User: The target is a nucleotidyltransferase from Leptospira, with this sequence: MTFAQIQSALSAHKNEIIALGVEELYLFGSVLREENNLNSDVDILVKFRSGKKNFDNFMDLYFQLEEILNTKVDLLTEDSISDEFKNSIMAEVLHL

The starting minibinder is: SEERRLTFIKILLYTVKAIKKIGVDKVSEKALAQYLNEFEKEYGLSAVSITNLVKILLEYGTEEEKEDLKKASEDYRDEESEKLVEKFKKLNQ

The two are predicted to dock like this:
Amino acid sequence: MTFAQIQSALSAHKNEIIALGVEELYLFGSVLREENNLNSDVDILVKFRSGKKNFDNFMDLYFQLEEILNTKVDLLTEDSISDEFKNSIMAEVLHL
Amino acid sequence: SEERRLTFIKILLYTVKAIKKIGVDKVSEKALAQYLNEFEKEYGLSAVSITNLVKILLEYGTEEEKEDLKKASEDYRDEESEKLVEKFKKLNQ
């Protein structure tokens, strides 16, 4: 899947995603590098609105993304990665 | 699917159970990653995502959320959970 395909699929489910407390989603990793691997994971970084980062919302988001994208998703929050990693990755905002 | 969701919850509960028996401060990040990577290979579930969910539960989990997970785990056999806990302890050493 390309960045544009992922953005289109997620935008079609915007209300469901926002209802889980999502403020922003970012795409990073192999999809941005245009790799040929058909079964490549989709790497997504999520920022939750204040008070919305919890077990239920993360788990529900994970499975929602898997269903929308029909592929395995590696889902991370901003505070689960180091500042060095954040500064070293290229990430693009997924506009919902 | 419902089956994938139940499998994900099962793996999460076993991981949390193992971490609690070892002690949160004593858990090796390498052992956790290796343990979860085996489930990713077997079930096609994201080890990275499960790791992040475990961190969320440990850092931000309420007593209510933890109790809900305990109740959900009661549907699984003790023998299976003990095998998984022992496997994780072995990797953590």

Advisor: Every structure and binding outcome here is a prediction, and none has been measured.

User: The binder's Ala72, in helix 4, has no steady contact with the target. Is binding worse or better with A72R?

Advisor: Better, in the prediction. Arg72 forms a salt bridge with the target's Asp56. Its long, positive side chain probably helps by reaching a charge that alanine cannot. A72R enters the working design.

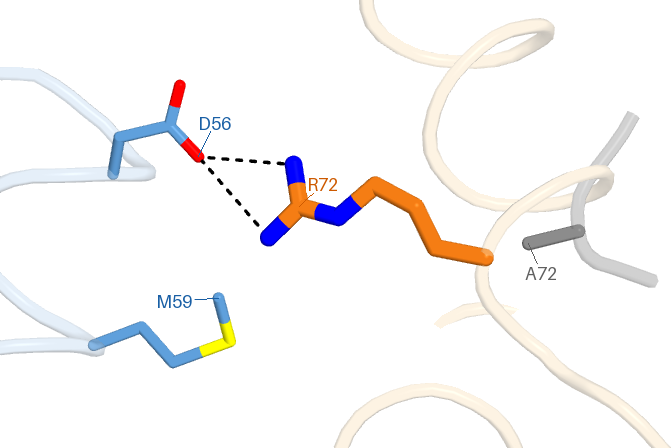
A72R beside the target's Asp56 and Met59, with the old side chain gray, the new one orange and target residues blue. Dashes in these pictures mark polar contacts in a single prediction; the discussion ignores those that don't recur across predictions.

User: Val48, in binder helix 3, rests against the target's Asp74 and Leu76. Following V48N, how does the binder compare with the working design?

Advisor: It is predicted to bind worse. Asn48 hydrogen bonds to Asp74 but leaves Leu76. The binder's Ser49 also loses its bond to the backbone of target Val73, while gaining contact with target Phe58. The new polar bond apparently does not repay the lost nonpolar packing, so Val48 stays.

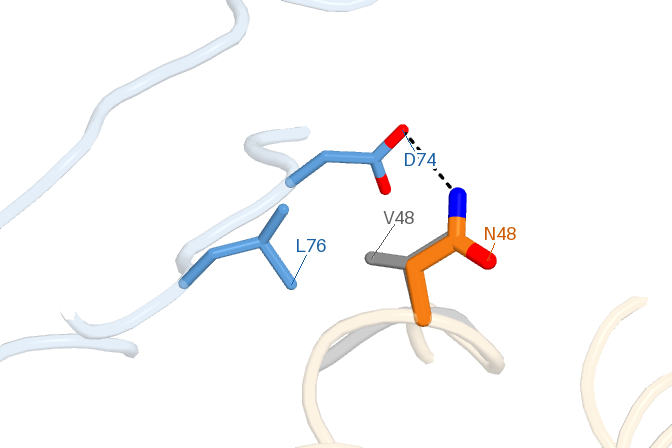
V48N with the target's Asp74 and Leu76.

User: Asn52, in the same helix, touches the target's Phe58 and Leu76 and hydrogen bonds to its Thr77 and Ser80. Does N52K strengthen binding?

Advisor: No, predicted binding gets far weaker. The variant cannot be placed reliably on the target, so its contacts are unknown. An amide both donates and accepts hydrogen bonds, whereas lysine only donates, and its charge may sit poorly beside these nonpolar residues. Asn52 is kept.

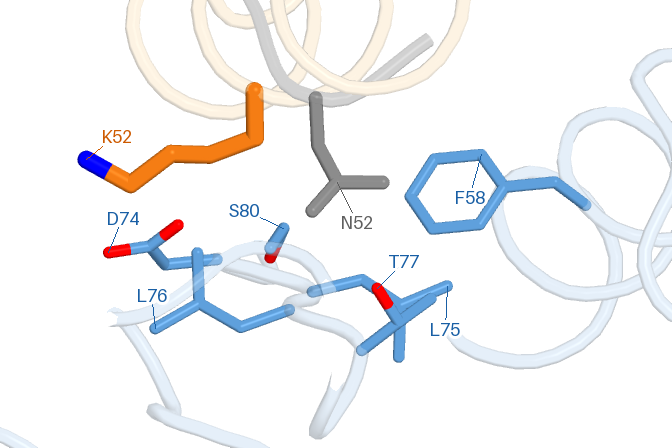
N52K among the target's Phe58, Leu76, Thr77 and Ser80.

User: Glu40, in binder helix 2, forms a salt bridge with the target's Lys72 but lies near its negative Asp41 and Asp74. Is the E40Y variant better, worse or the same?

Advisor: Far worse, as modelled, and no dependable arrangement of the complex emerges. Tyrosine would relieve the repulsion from the aspartates, but losing the salt bridge or accommodating a bulky ring probably costs more. The change is dropped.

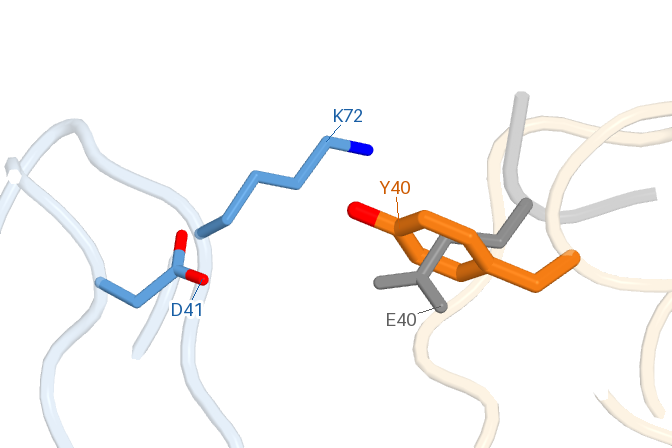
E40Y near the target's Asp41 and Lys72.

User: The binder's Arg72 now pairs with the target's Asp56. Tell me if R72F compromises binding.

Advisor: Yes, computed binding is severely compromised, and the binder's position becomes uncertain. Phenylalanine cannot make the salt bridge. Since the starting design docks with alanine here, a large nonpolar ring beside Asp56 may bring a penalty of its own. Arg72 remains.

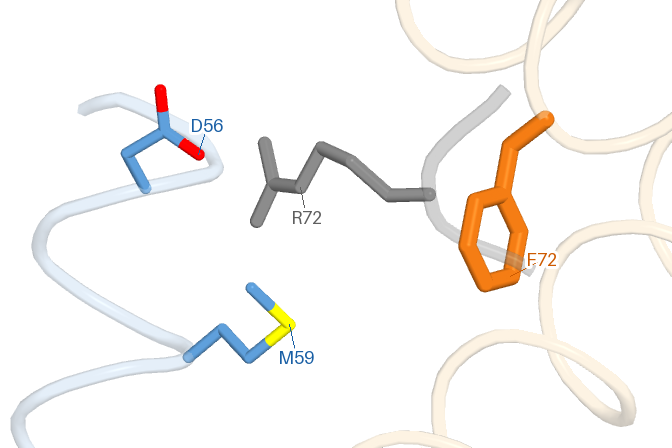
R72F laid onto the earlier design's pose, with the target's Asp56 and Met59.

User: Phe8, in binder helix 1, nestles against the target's Met59, Tyr62 and Phe63. Is binding worse or better with F8N?

Advisor: Much worse, according to the prediction, which gives no trustworthy bound structure. A small polar amide is probably a poor substitute for a ring that covers this hydrophobic stretch of target helix. The working design keeps Phe8.

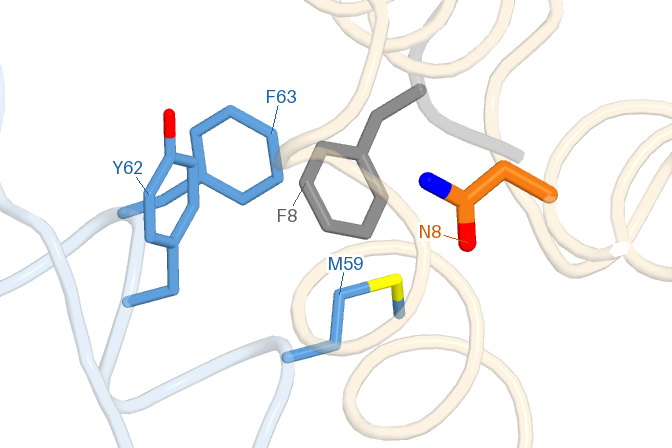
F8N laid onto the earlier design's pose, with the target's Met59, Tyr62 and Phe63.

User: Ser46, in a binder loop, touches the target's Tyr62 and Lys72. It hydrogen bonds to target Asp74 and the Val73 backbone, and through its own backbone to Tyr62. How does the binder compare following S46D?

Advisor: It is expected to bind far worse, with no clear placement on the target. Aspartate cannot donate hydrogen bonds as the serine hydroxyl does, and it would probably repel Asp74. Ser46 stays.

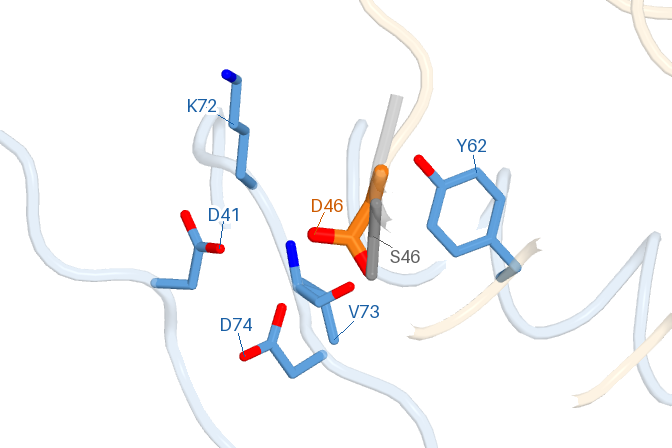
S46D with the target's Asp41, Tyr62, Lys72, Val73 and Asp74.

User: Leu12, in binder helix 1, leans on the target's Phe55. Does L12T strengthen binding?

Advisor: Yes, it strengthens predicted binding. Thr12 still touches Phe55, so the contacts do not explain the gain, though a smaller side chain may fit more easily against the ring. L12T joins A72R in the working design.

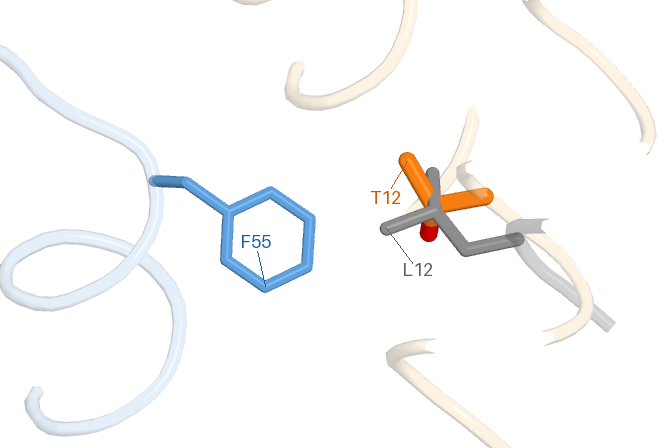
L12T against the target's Phe55.

User: Ser49, in binder helix 3, lies against the target's Phe58 and Tyr62 and hydrogen bonds to its Leu75 backbone. Is the S49Y variant better, worse or the same?

Advisor: Far worse in the model, which cannot settle how the proteins meet. Serine's bond implies a close approach to the target's strand, probably leaving no room for a tyrosine ring. Ser49 is retained.

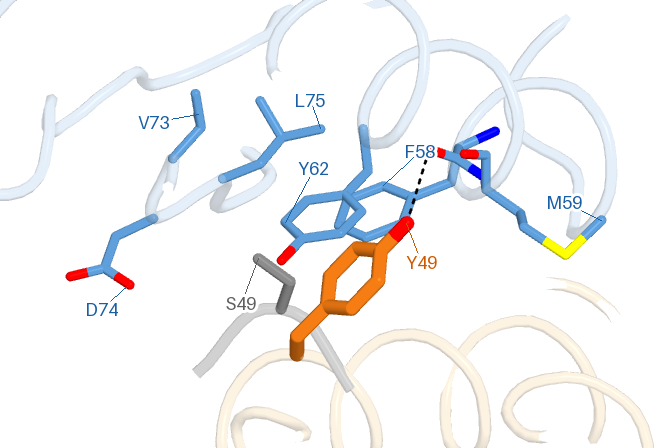
S49Y among the target's Phe58, Tyr62, Val73 and Leu75.

User: The binder's Asn52 still contacts the target's Phe58 and Leu76, and bonds to its Ser80 and to both the backbone and side chain of its Thr77. Tell me if N52Q compromises binding.

Advisor: No, predicted binding is about the same. Gln52 loses the backbone bond but keeps the Phe58 and Leu76 packing and the side-chain bonds. The binder's Glu59 also no longer lies near the like-charged target Asp79. Preserving the amide seems to matter more than its exact reach. With no clear gain, Asn52 stays.

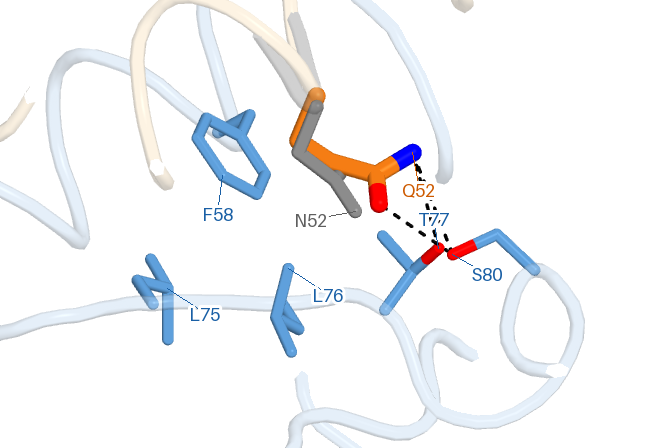
N52Q with the target's Phe58, Leu76, Thr77 and Ser80.

User: Ile56, in binder helix 3, touches the target's Lys53, Asn54 and Phe58. Is binding worse or better with I56N?

Advisor: Neither; the prediction is essentially unchanged. Asn56 keeps only the Lys53 contact. Meanwhile, binder Phe8 reaches target Phe55, and binder Glu59 is no longer close to target Asp79. These shifts may offset the lost packing, or that packing may matter little. Ile56 remains.

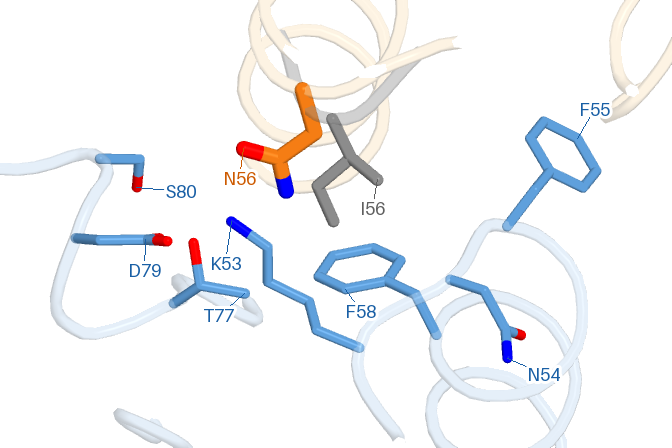
I56N near the target's Lys53, Asn54, Phe58 and Asp79.

User: Leu53, also in binder helix 3, sits against the target's Phe55 and Phe58. Following L53A, how does the binder compare with the working design?

Advisor: It is predicted to bind better. Ala53 touches the same rings, and binder Phe8 gains contact with Phe55. The binder's Asn52 trades its bonds to target Thr77 for a bond to the target's Leu75 backbone, while binder Glu65 comes near the like-charged target Asp56. Less bulk may let the helices settle more comfortably around the rings despite that repulsion. L53A is carried forward.

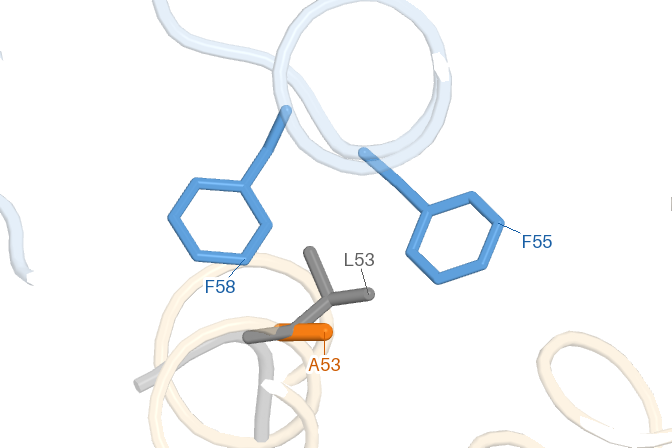
L53A beside the target's Phe55 and Phe58.

User: Tyr35, in binder helix 2, makes no lasting contact with the target. Does Y35V strengthen binding?

Advisor: Yes, modelled binding is stronger, though Val35 has no steady target contact either. The binder's Asn52 switches from the target's Leu75 backbone back to that of Thr77, and binder Glu59 is no longer near target Asp79. No direct contact explains the gain, which may arise from how the binder's helices fit together. Y35V enters the working design.

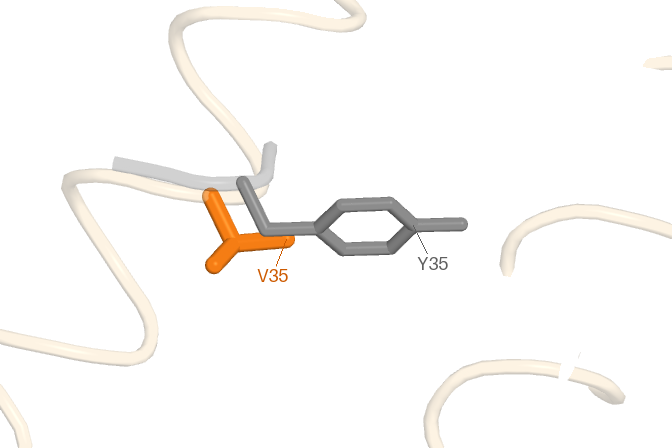
Y35V, with no target residue close enough to be drawn.

User: The binder's Val48 still meets the target's Asp74 and Leu76. Is the V48T variant better, worse or the same?

Advisor: About the same, as computed. Thr48 touches both residues. Threonine shares valine's branched shape, which probably preserves the Leu76 contact that asparagine loses. Val48 is kept.

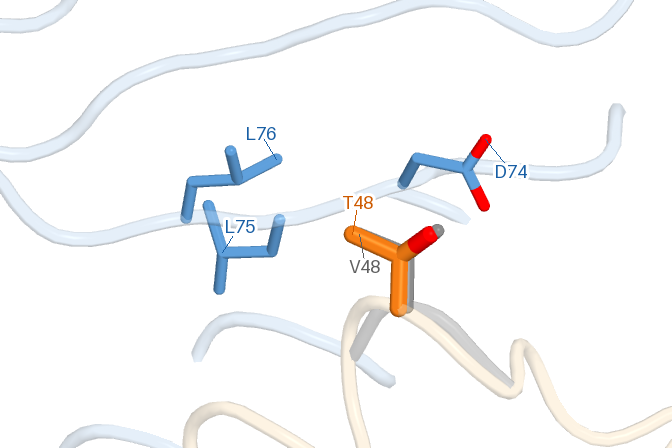
V48T with the target's Asp74, Leu75 and Leu76.

User: The binder's Ser46 continues to hydrogen bond with the target's Tyr62, Val73 and Asp74. Tell me if S46I compromises binding.

Advisor: Yes, predicted binding is compromised. Ile46 keeps the backbone bond to Tyr62 and touches the target's Tyr62, Lys72, Val73 and Asp74, but the hydroxyl's bonds are gone. Binder Glu40 also loses its packing and salt bridge with Lys72. Extra packing apparently cannot replace these polar interactions, so Ser46 stays.

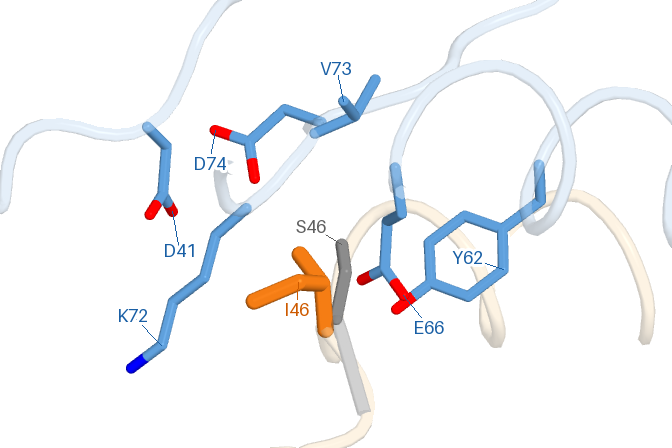
S46I among the target's Tyr62, Lys72, Val73 and Asp74.

User: The binder's Ser49 now touches the target's Tyr62 and bonds to the backbone at its Val73 and Leu75. Is binding worse or better with S49T?

Advisor: Neither; expected binding is about unchanged. Thr49 keeps the Tyr62 contact and Leu75 bond and adds contact with target Phe58, but both it and binder Ser46 lose their bonds to Val73. Binder Glu40 nears target Asp74 and loses its packing against target Lys72. A small hydroxyl side chain seems to suffice, with the added methyl perhaps offsetting the losses. Ser49 remains.

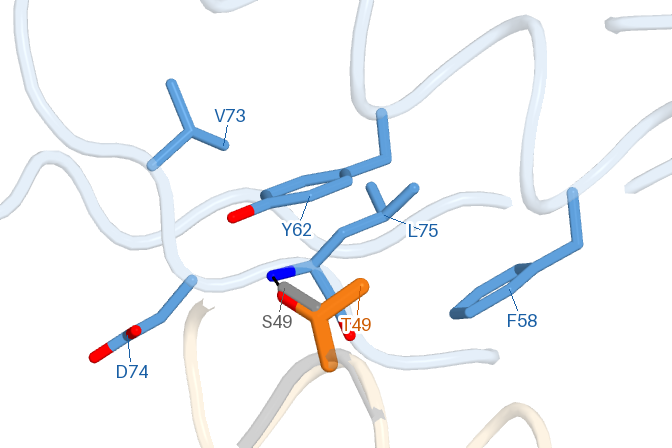
S49T with the target's Phe58, Tyr62, Val73, Asp74 and Leu75.

User: Which design is best overall?

Advisor: The one carrying A72R, L12T, L53A and Y35V, which is predicted to bind far better than the start, with a confidently modelled interface. Its sequence is: SEERRLTFIKITLYTVKAIKKIGVDKVSEKALAQVLNEFEKEYGLSAVSITNAVKILLEYGTEEEKEDLKKRSEDYRDEESEKLVEKFKKLNQ

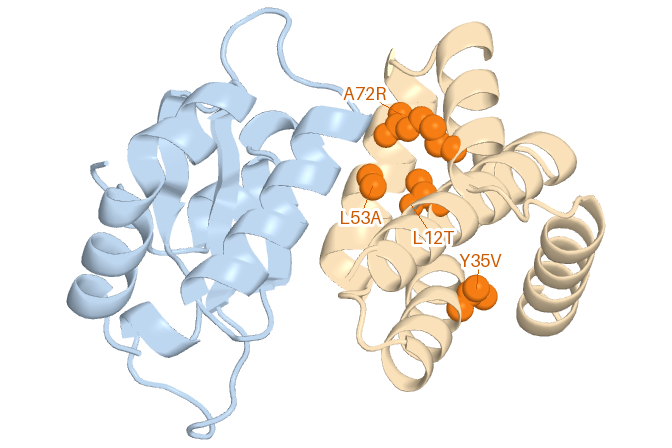
The whole final complex, with the target pale blue, the binder pale orange and side chains that differ from the start as orange spheres.

User: What does this target want from a binder?

Advisor: The predictions favor well-fitted cover for the target's helical patch of Phe55, Phe58, Met59, Tyr62 and Phe63. On the binder, that means keeping the ring of Phe8, while the smaller Thr12 and Ala53 outperform leucines. Away from the interface, valine is favored over tyrosine at 35, for unclear reasons.

Along the target's strand from Val73 to Thr77, they favor serine at binder position 46, valine or threonine at 48, serine or threonine at 49, and an amide at 52. Position 56 accepts either isoleucine or asparagine.

They also favor complementary charges, with binder Arg72 facing target Asp56 and binder Glu40 facing target Lys72. The binder's Arg4 and Arg5 pair with the target's Glu66 and Asp60, though no variant tests them. The binder changes to avoid, as predicted, are aromatic rings at 40, 49 or 72, asparagine at 8 or 48, lysine at 52, and aspartate or isoleucine at 46.